# Mutating a minibinder against a biphenyl dioxygenase ferredoxin

The target was the ferredoxin subunit of the biphenyl dioxygenase system from Pseudomonadota, an electron carrier.

Target sequence: MSDWVDVAAIGDFPAGAVRSVEVDGAQVAVFNVDGTCYAIEDICPHDGGILTGGVVEGDVVVCPRHGARFCIRTGKVLAPPAYEDVVAFPVRIEAGVVQVRDDRWD

Starting binder, 86 residues: GKLLMKALMKLKKDLEDFILKAKKGDKNAIKELEKKIEKFKEEEGAKEIYEELMKILKEGEGSDKEKIKAAAKLVFEAIVEAYQAQ

Predicted starting complex, target first:
Amino acid sequence: MSDWVDVAAIGDFPAGAVRSVEVDGAQVAVFNVDGTCYAIEDICPHDGGILTGGVVEGDVVVCPRHGARFCIRTGKVLAPPAYEDVVAFPVRIEAGVVQVRDDRWD
Amino acid sequence: GKLLMKALMKLKKDLEDFILKAKKGDKNAIKELEKKIEKFKEEEGAKEIYEELMKILKEGEGSDKEKIKAAAKLVFEAIVEAYQAQ
């Protein structure tokens, strides 16, 4: 079982905050969308763009390279030029700390 | 360049698919992964990455799961480096 990785204290991670963390060989973008935290893989599958550098519109992130769109809640691709989803990861708040885990290795 | 990035993204996807196949008990998953890594070495600029991948898989300690996890980390780091170099 992979360990939970600390992202931020919840008081330092308000609505609209975004942070990239390394989790067990993945770079993971963590978003606070209106008080709920979500985590998706930080690499756009089209061109390797780093999603934490992109514009966030509600629960959609826009890859800064060529504008592919992804649902922050699920990792689903929403608009070209990407045609593949990114991985979504579980997030929790434990003792006031936002944490993420790569559950693919269980 | 861009060809190496595309090859790295493909290999990352293949590693992710391998995790799923291994969880379902696919006995050929390791051999399929090795074939994909052999194809990757044919890409221009791939030599050092290929050598490190094979070192992990052939010489690494730990379970197949741990080796694949280490391989995935290497590929991810290579993608980030290639992105930053653009």

The target site included strand residues E22, A26, Q27 and E41, loop residues D24, G25, I43 to I50 and R65, and helical R104 and W105. The binder faced it with helices 1 and 4. All structures and binding changes were computed, and none was checked by experiment. Each step mutated the template, the best binder up to that point.

## 1. K23Y and K69M

Computed binding went down with K23Y and K69M. In the template, K23 (helix 1) hydrogen-bonded to the backbone of target R104, while K69 (helix 4) lay against target W105 and formed a salt bridge with target D24. Methionine cannot form that bridge, but the variant could not be placed reliably, and neither mutation could be singled out.

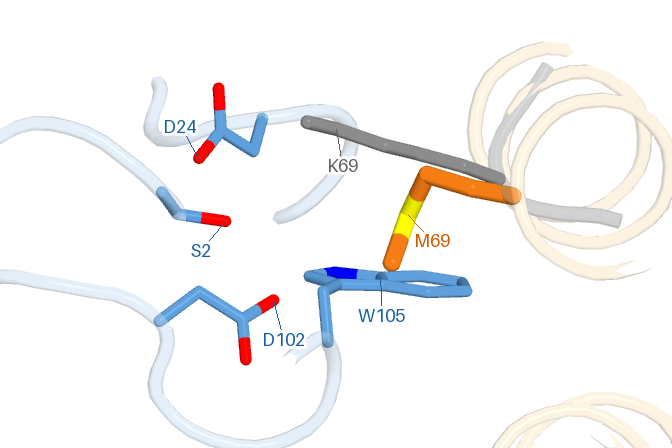
K69M near target D24 and W105, overlaid on the earlier pose, with the old side chain gray, the new one orange and target residues blue. Only one of the repeated predictions is pictured each time, with dashes for its possible hydrogen bonds; some don't hold up in repeat predictions, and the text doesn't count them.

## 2. M9K, K23Y and K69L

The combination of M9K, K23Y and K69L was disfavored by the calculation. Besides replacing the same two lysines, it put a charge on helix 1 where M9 had touched nonpolar target I43 and P45. The binding geometry was uncertain, and the template was kept.

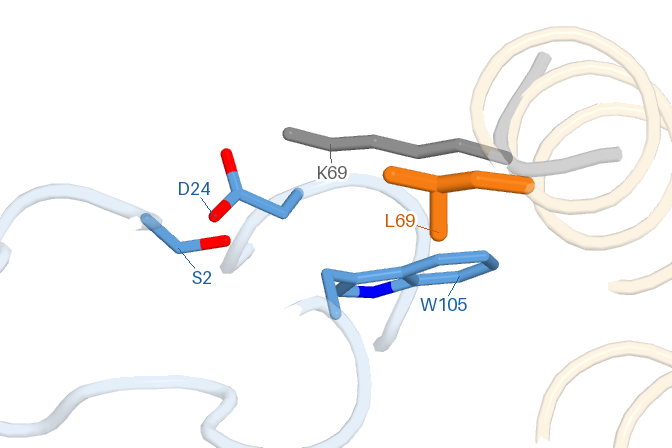
K69L superimposed on the earlier pose, with target S2, D24 and W105.

## 3. K12R

K12R weakened the modelled interaction. Binder K12, on helix 1, had formed a salt bridge with target E41. Arginine retains the charge, and without a dependable pose the decline went unexplained.

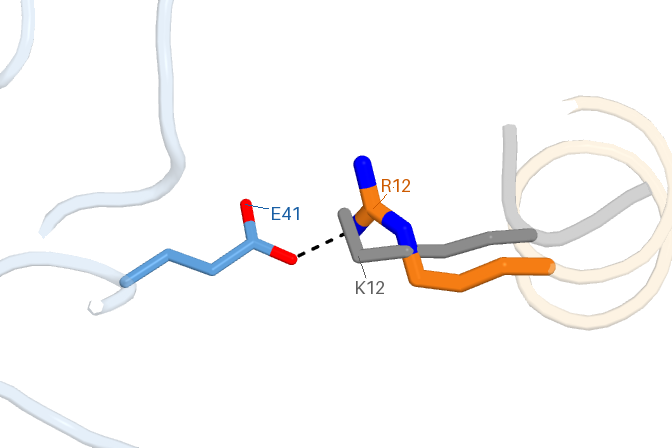
K12R beside target E41.

## 4. K65E

With K65E, computed binding fell. Binder K65, on helix 4, had rested on target W105 and hydrogen-bonded to its backbone. Glutamate cannot donate that bond and may be repelled by this acidic target, although the variant's position was unresolved.

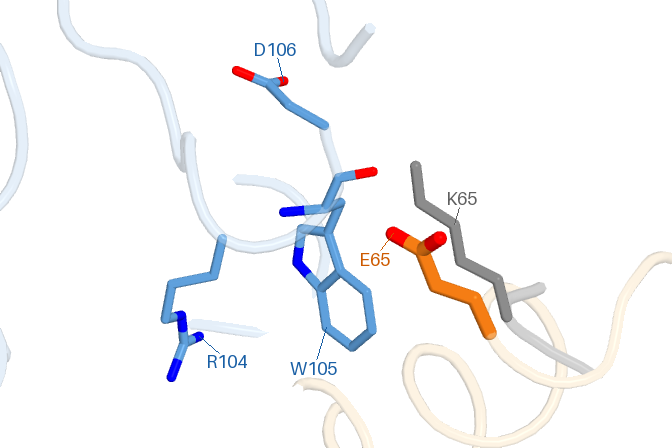
K65E overlaid on the earlier pose, near target R104, W105 and D106.

## 5. F76W and I79L

F76W with I79L left computed binding about the same. On helix 4, F76 had contacted target A26 and I79 target I43. Both positions stayed hydrophobic, which may explain the tolerance, but no clear pose emerged and the pair was not adopted.

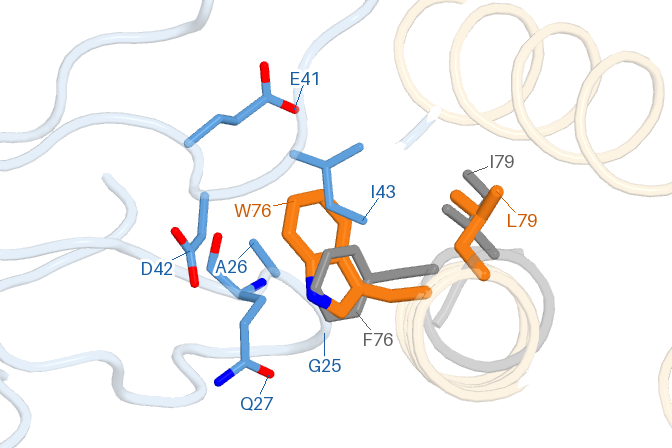
F76W and I79L with target A26, Q27 and I43.

## 6. K69L

K69L alone was disfavored by the calculation. Leucine cannot reproduce the template's salt bridge to target D24. That loss could account for all three variants lacking K69, though this one also had no trustworthy pose.

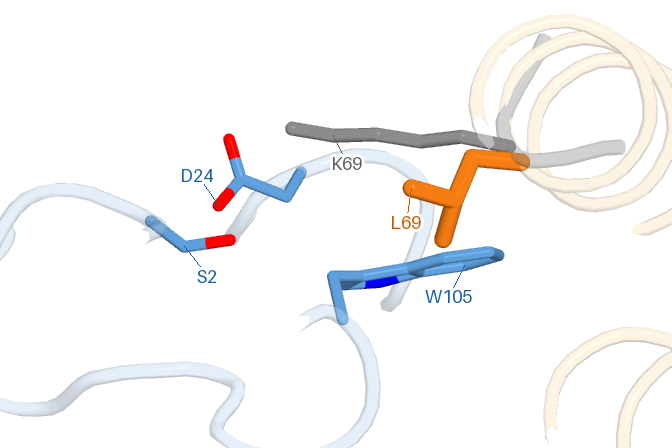
K69L superimposed on the earlier pose, near target D24 and W105.

## 7. I68K and I79L

The modelled interaction got weaker with I68K and I79L, both on helix 4. Binder I68 had only grazed target W105, and I79 had lain against target I43. Lysine may fit poorly at position 68, but the placement was uncertain and the two effects were not separated.

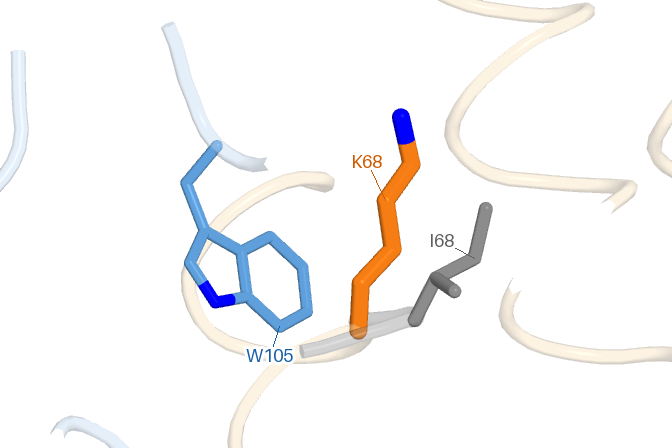
I68K beside target W105.

## 8. E16D and A22H

E16D and A22H raised computed binding greatly, and the variant became the template. On helix 1, the shorter D16 kept the salt bridge to target R104 and remained near the like charge of target E41. Binder H22 brushed target W105, where alanine had made no consistent contact.

Elsewhere, binder K12 gained contact with target I43, I19 with target R104, and A72 with target G25. Binder K23 and K65 lost their hydrogen bonds to the target backbone, and A72 left target W105. The binder appeared to have settled differently, but this step could not divide the credit.

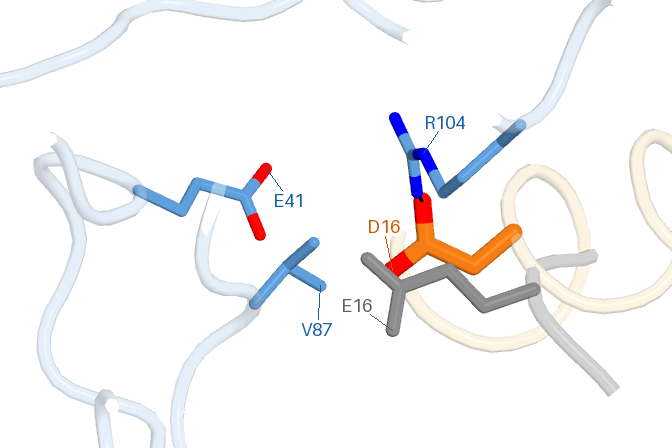
E16D with target E41, V87 and R104.

## 9. K65M

K65M sent computed binding sharply down. The template's K65 still lay against target W105, and the variant could not be positioned with confidence. Since both glutamate and methionine fared poorly here, the positive charge probably mattered as well as the long side chain.

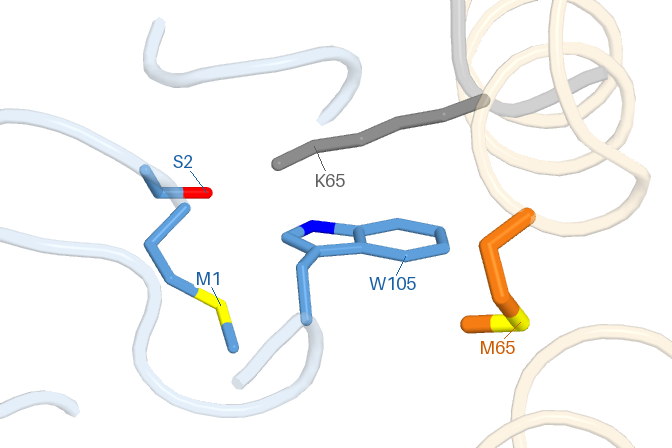
K65M near target M1, S2 and W105.

## 10. F76Q

The calculation disfavored F76Q. In this template, F76 covered target Q27, I43 and I50. Glutamine touched target A26 and Q27 and hydrogen-bonded to the latter's backbone, but missed both isoleucines. The new bond apparently did not repay the lost hydrophobic packing.

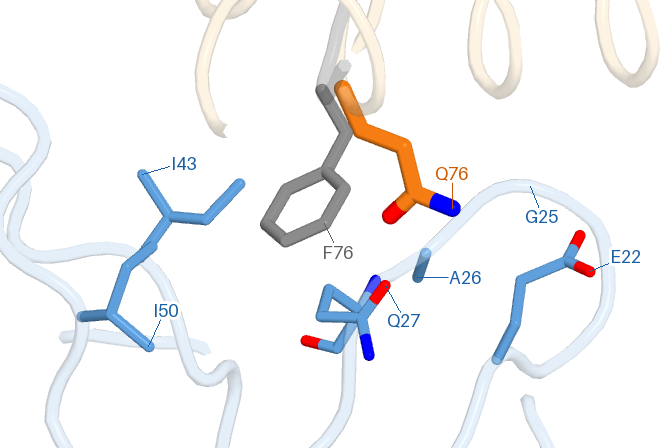
F76Q with target A26, Q27, I43 and I50.

## 11. A72K

A72K strengthened the modelled interaction and was carried forward. On helix 4, alanine had touched only target G25, whereas lysine also reached target A26. The added coverage may have outweighed both its proximity to positively charged target R104 and the loss of binder M9's contact with target G48.

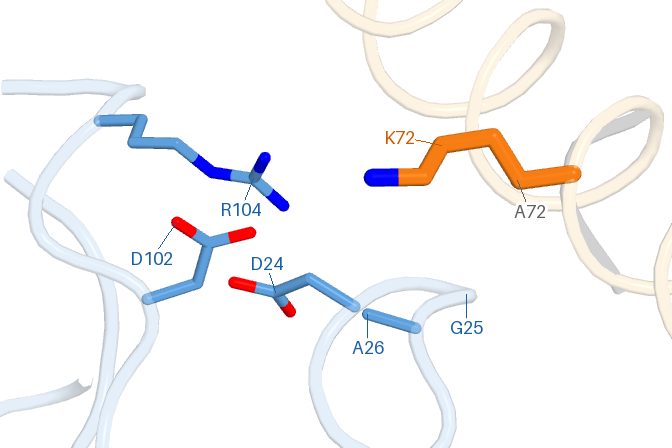
A72K with target G25, A26 and R104.

## 12. M5K

Computed binding dropped with M5K. On helix 1, M5 had lain against target D47 and G48, but lysine made no lasting contact, despite the available acid. Binder I79 shifted from target G48 to I43, and binder Y83 lost its contact with target G49 and its backbone hydrogen bond with target R65. Methionine's packing seemed to help seat this end of the binder.

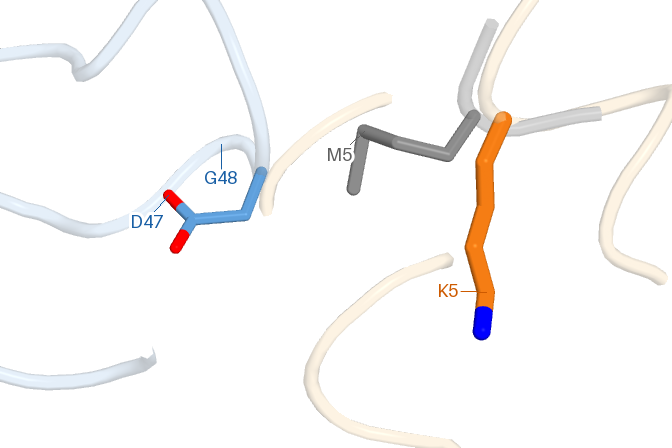
M5K near target D47 and G48.

## 13. D16R and I19F

D16R with I19F was strongly disfavored by the calculation. Binder R16 lost the salt bridge to target R104 and found no stable partner, while F19 touched target R104 and W105 as isoleucine had. Binder M5, K72 and Y83 also lost contacts, though M9 and K23 gained some. Charge reversal was a plausible cause, but the bulkier phenylalanine could have contributed.

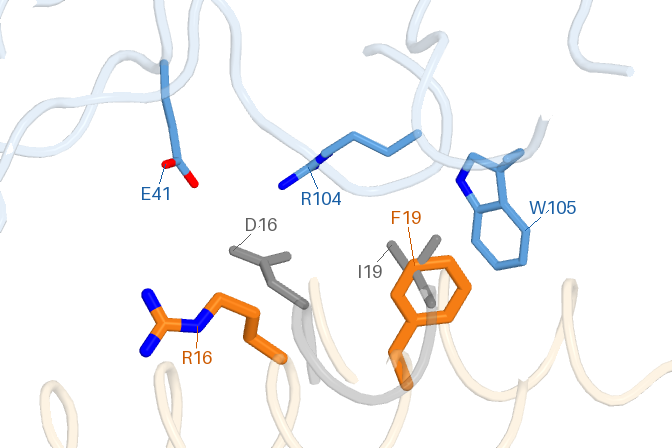
I19F and D16R with target E41, R104 and W105.

## 14. D16E

The reversion D16E made the modelled interaction much weaker. Glutamate still paired with target R104 and sat near target E41, so charge did not explain it. Binder I19 lost contact with target R104, and Y83 lost its contact with target D47 and a hydrogen bond to target R65. New hydrogen bonds from binder K23 and Q86 evidently did not compensate. With H22 still present, this step isolated the value of aspartate, whose shorter reach may allow a closer fit.

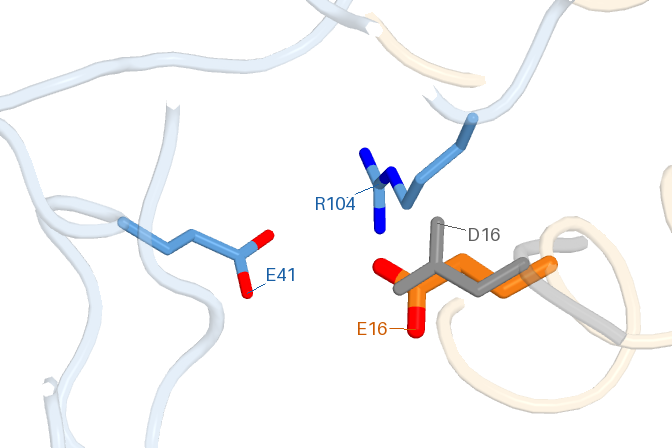
D16E with target E41 and R104.

## 15. M5W

M5W lowered computed binding markedly. Tryptophan kept methionine's contact with target D47 but not G48. Binder I79 and Y83 also left target G48, and Y83 left target D47, while binder M9 gained target G48 and I79 gained target I43. Taken with M5K, this suggested that the loop suited a flexible, nonpolar side chain of moderate size.

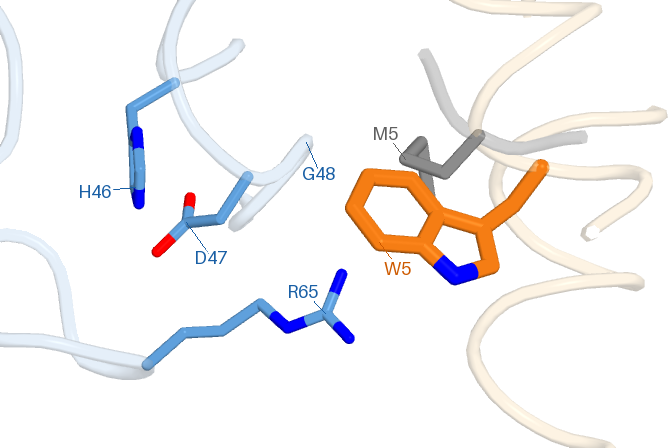
M5W with target H46, D47, G48 and R65.

## 16. K23E and Q84R

Computed binding went far down with K23E and Q84R. Binder K23 had only skimmed target D103, R104 and D106, whereas E23 lay against target W105. Position 84, on helix 4, made no persistent contact before or after. Binder K69 and Q86 gained contacts, but Y83 again lost target D47 and a hydrogen bond to target R65. An acid near the target's aspartates may have been costly, although neither mutation was tested alone.

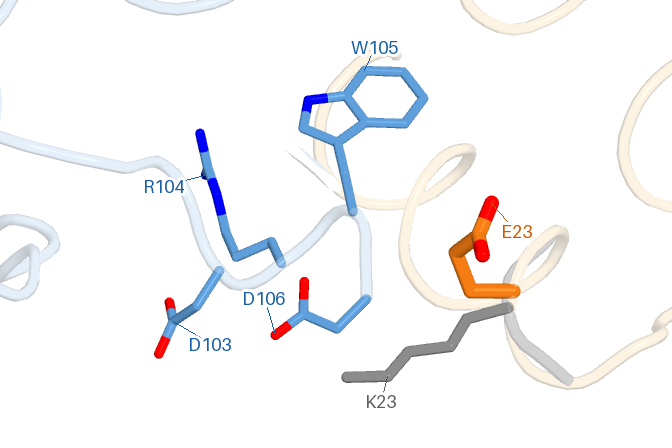
K23E with target D103, R104, W105 and D106.

## 17. M9L, K12R and K23I

The calculation favored M9L, K12R and K23I together, and all three helix 1 mutations were kept. Binder L9 contacted target D47 and G48, where methionine had touched target I43 and P45. Binder R12 preserved the salt bridge to target E41 and the contact with target I43. Binder I23 replaced lysine's glancing contacts with packing on target W105 and D106. Better nonpolar contact may explain the gain, but no single mutation could be credited, and K12R alone had lowered computed binding in the starting design.

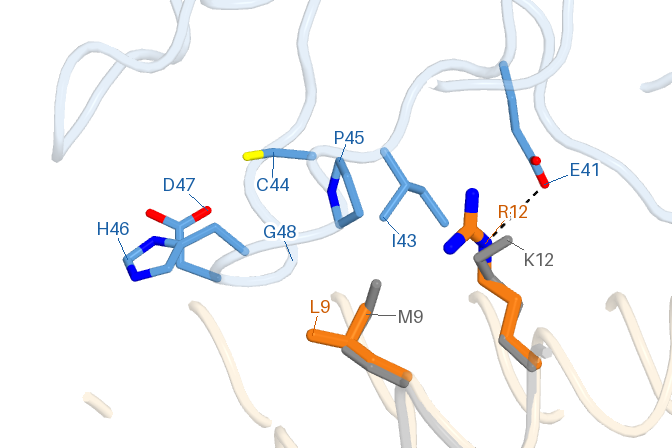
M9L and K12R with target E41, I43, P45, D47 and G48.

## Final design

The best design combined M9L, K12R, E16D, A22H, K23I and A72K. Its computed binding was far above that of the start, and its interface was predicted with confidence.

Final binder: GKLLMKALLKLRKDLDDFILKHIKGDKNAIKELEKKIEKFKEEEGAKEIYEELMKILKEGEGSDKEKIKAAKKLVFEAIVEAYQAQ

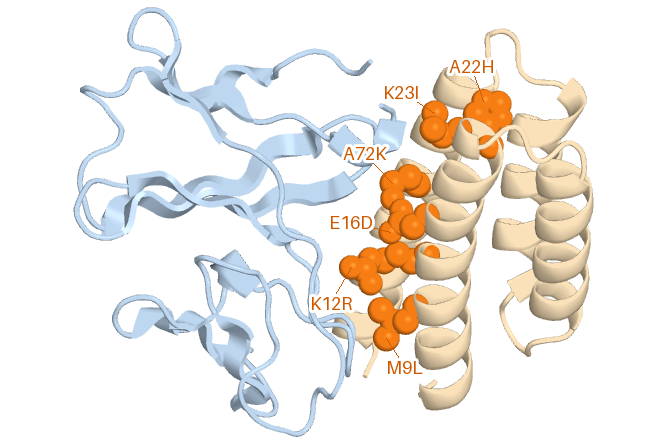
The final complex, with the target pale blue, the binder pale orange and side chains that differ from the start as orange spheres.

## What the predictions favored

The predictions favored a short acid at binder position 16, paired with target R104, and positive residues facing the target's acids: R12 at E41, K65 and K69 by D24, and K73 at E22. Lysine was also preferred to alanine at binder position 72, over target G25 and A26.

Nonpolar packing supplied much of the remaining interface. Binder I19, I23 and I68 surrounded target W105, and binder F76 covered target I43 and I50. Binder M5, L9, I79 and Y83 lined the loop around target G48, with Y83 also hydrogen-bonding to target R65. Several of these preferences rested on contacts or combined mutations rather than isolated tests.

The calculations argued against lengthening binder D16 to glutamate, removing the positive charge at 65 or 69, replacing F76 with polar glutamine, and putting a charged or bulky residue at position 5.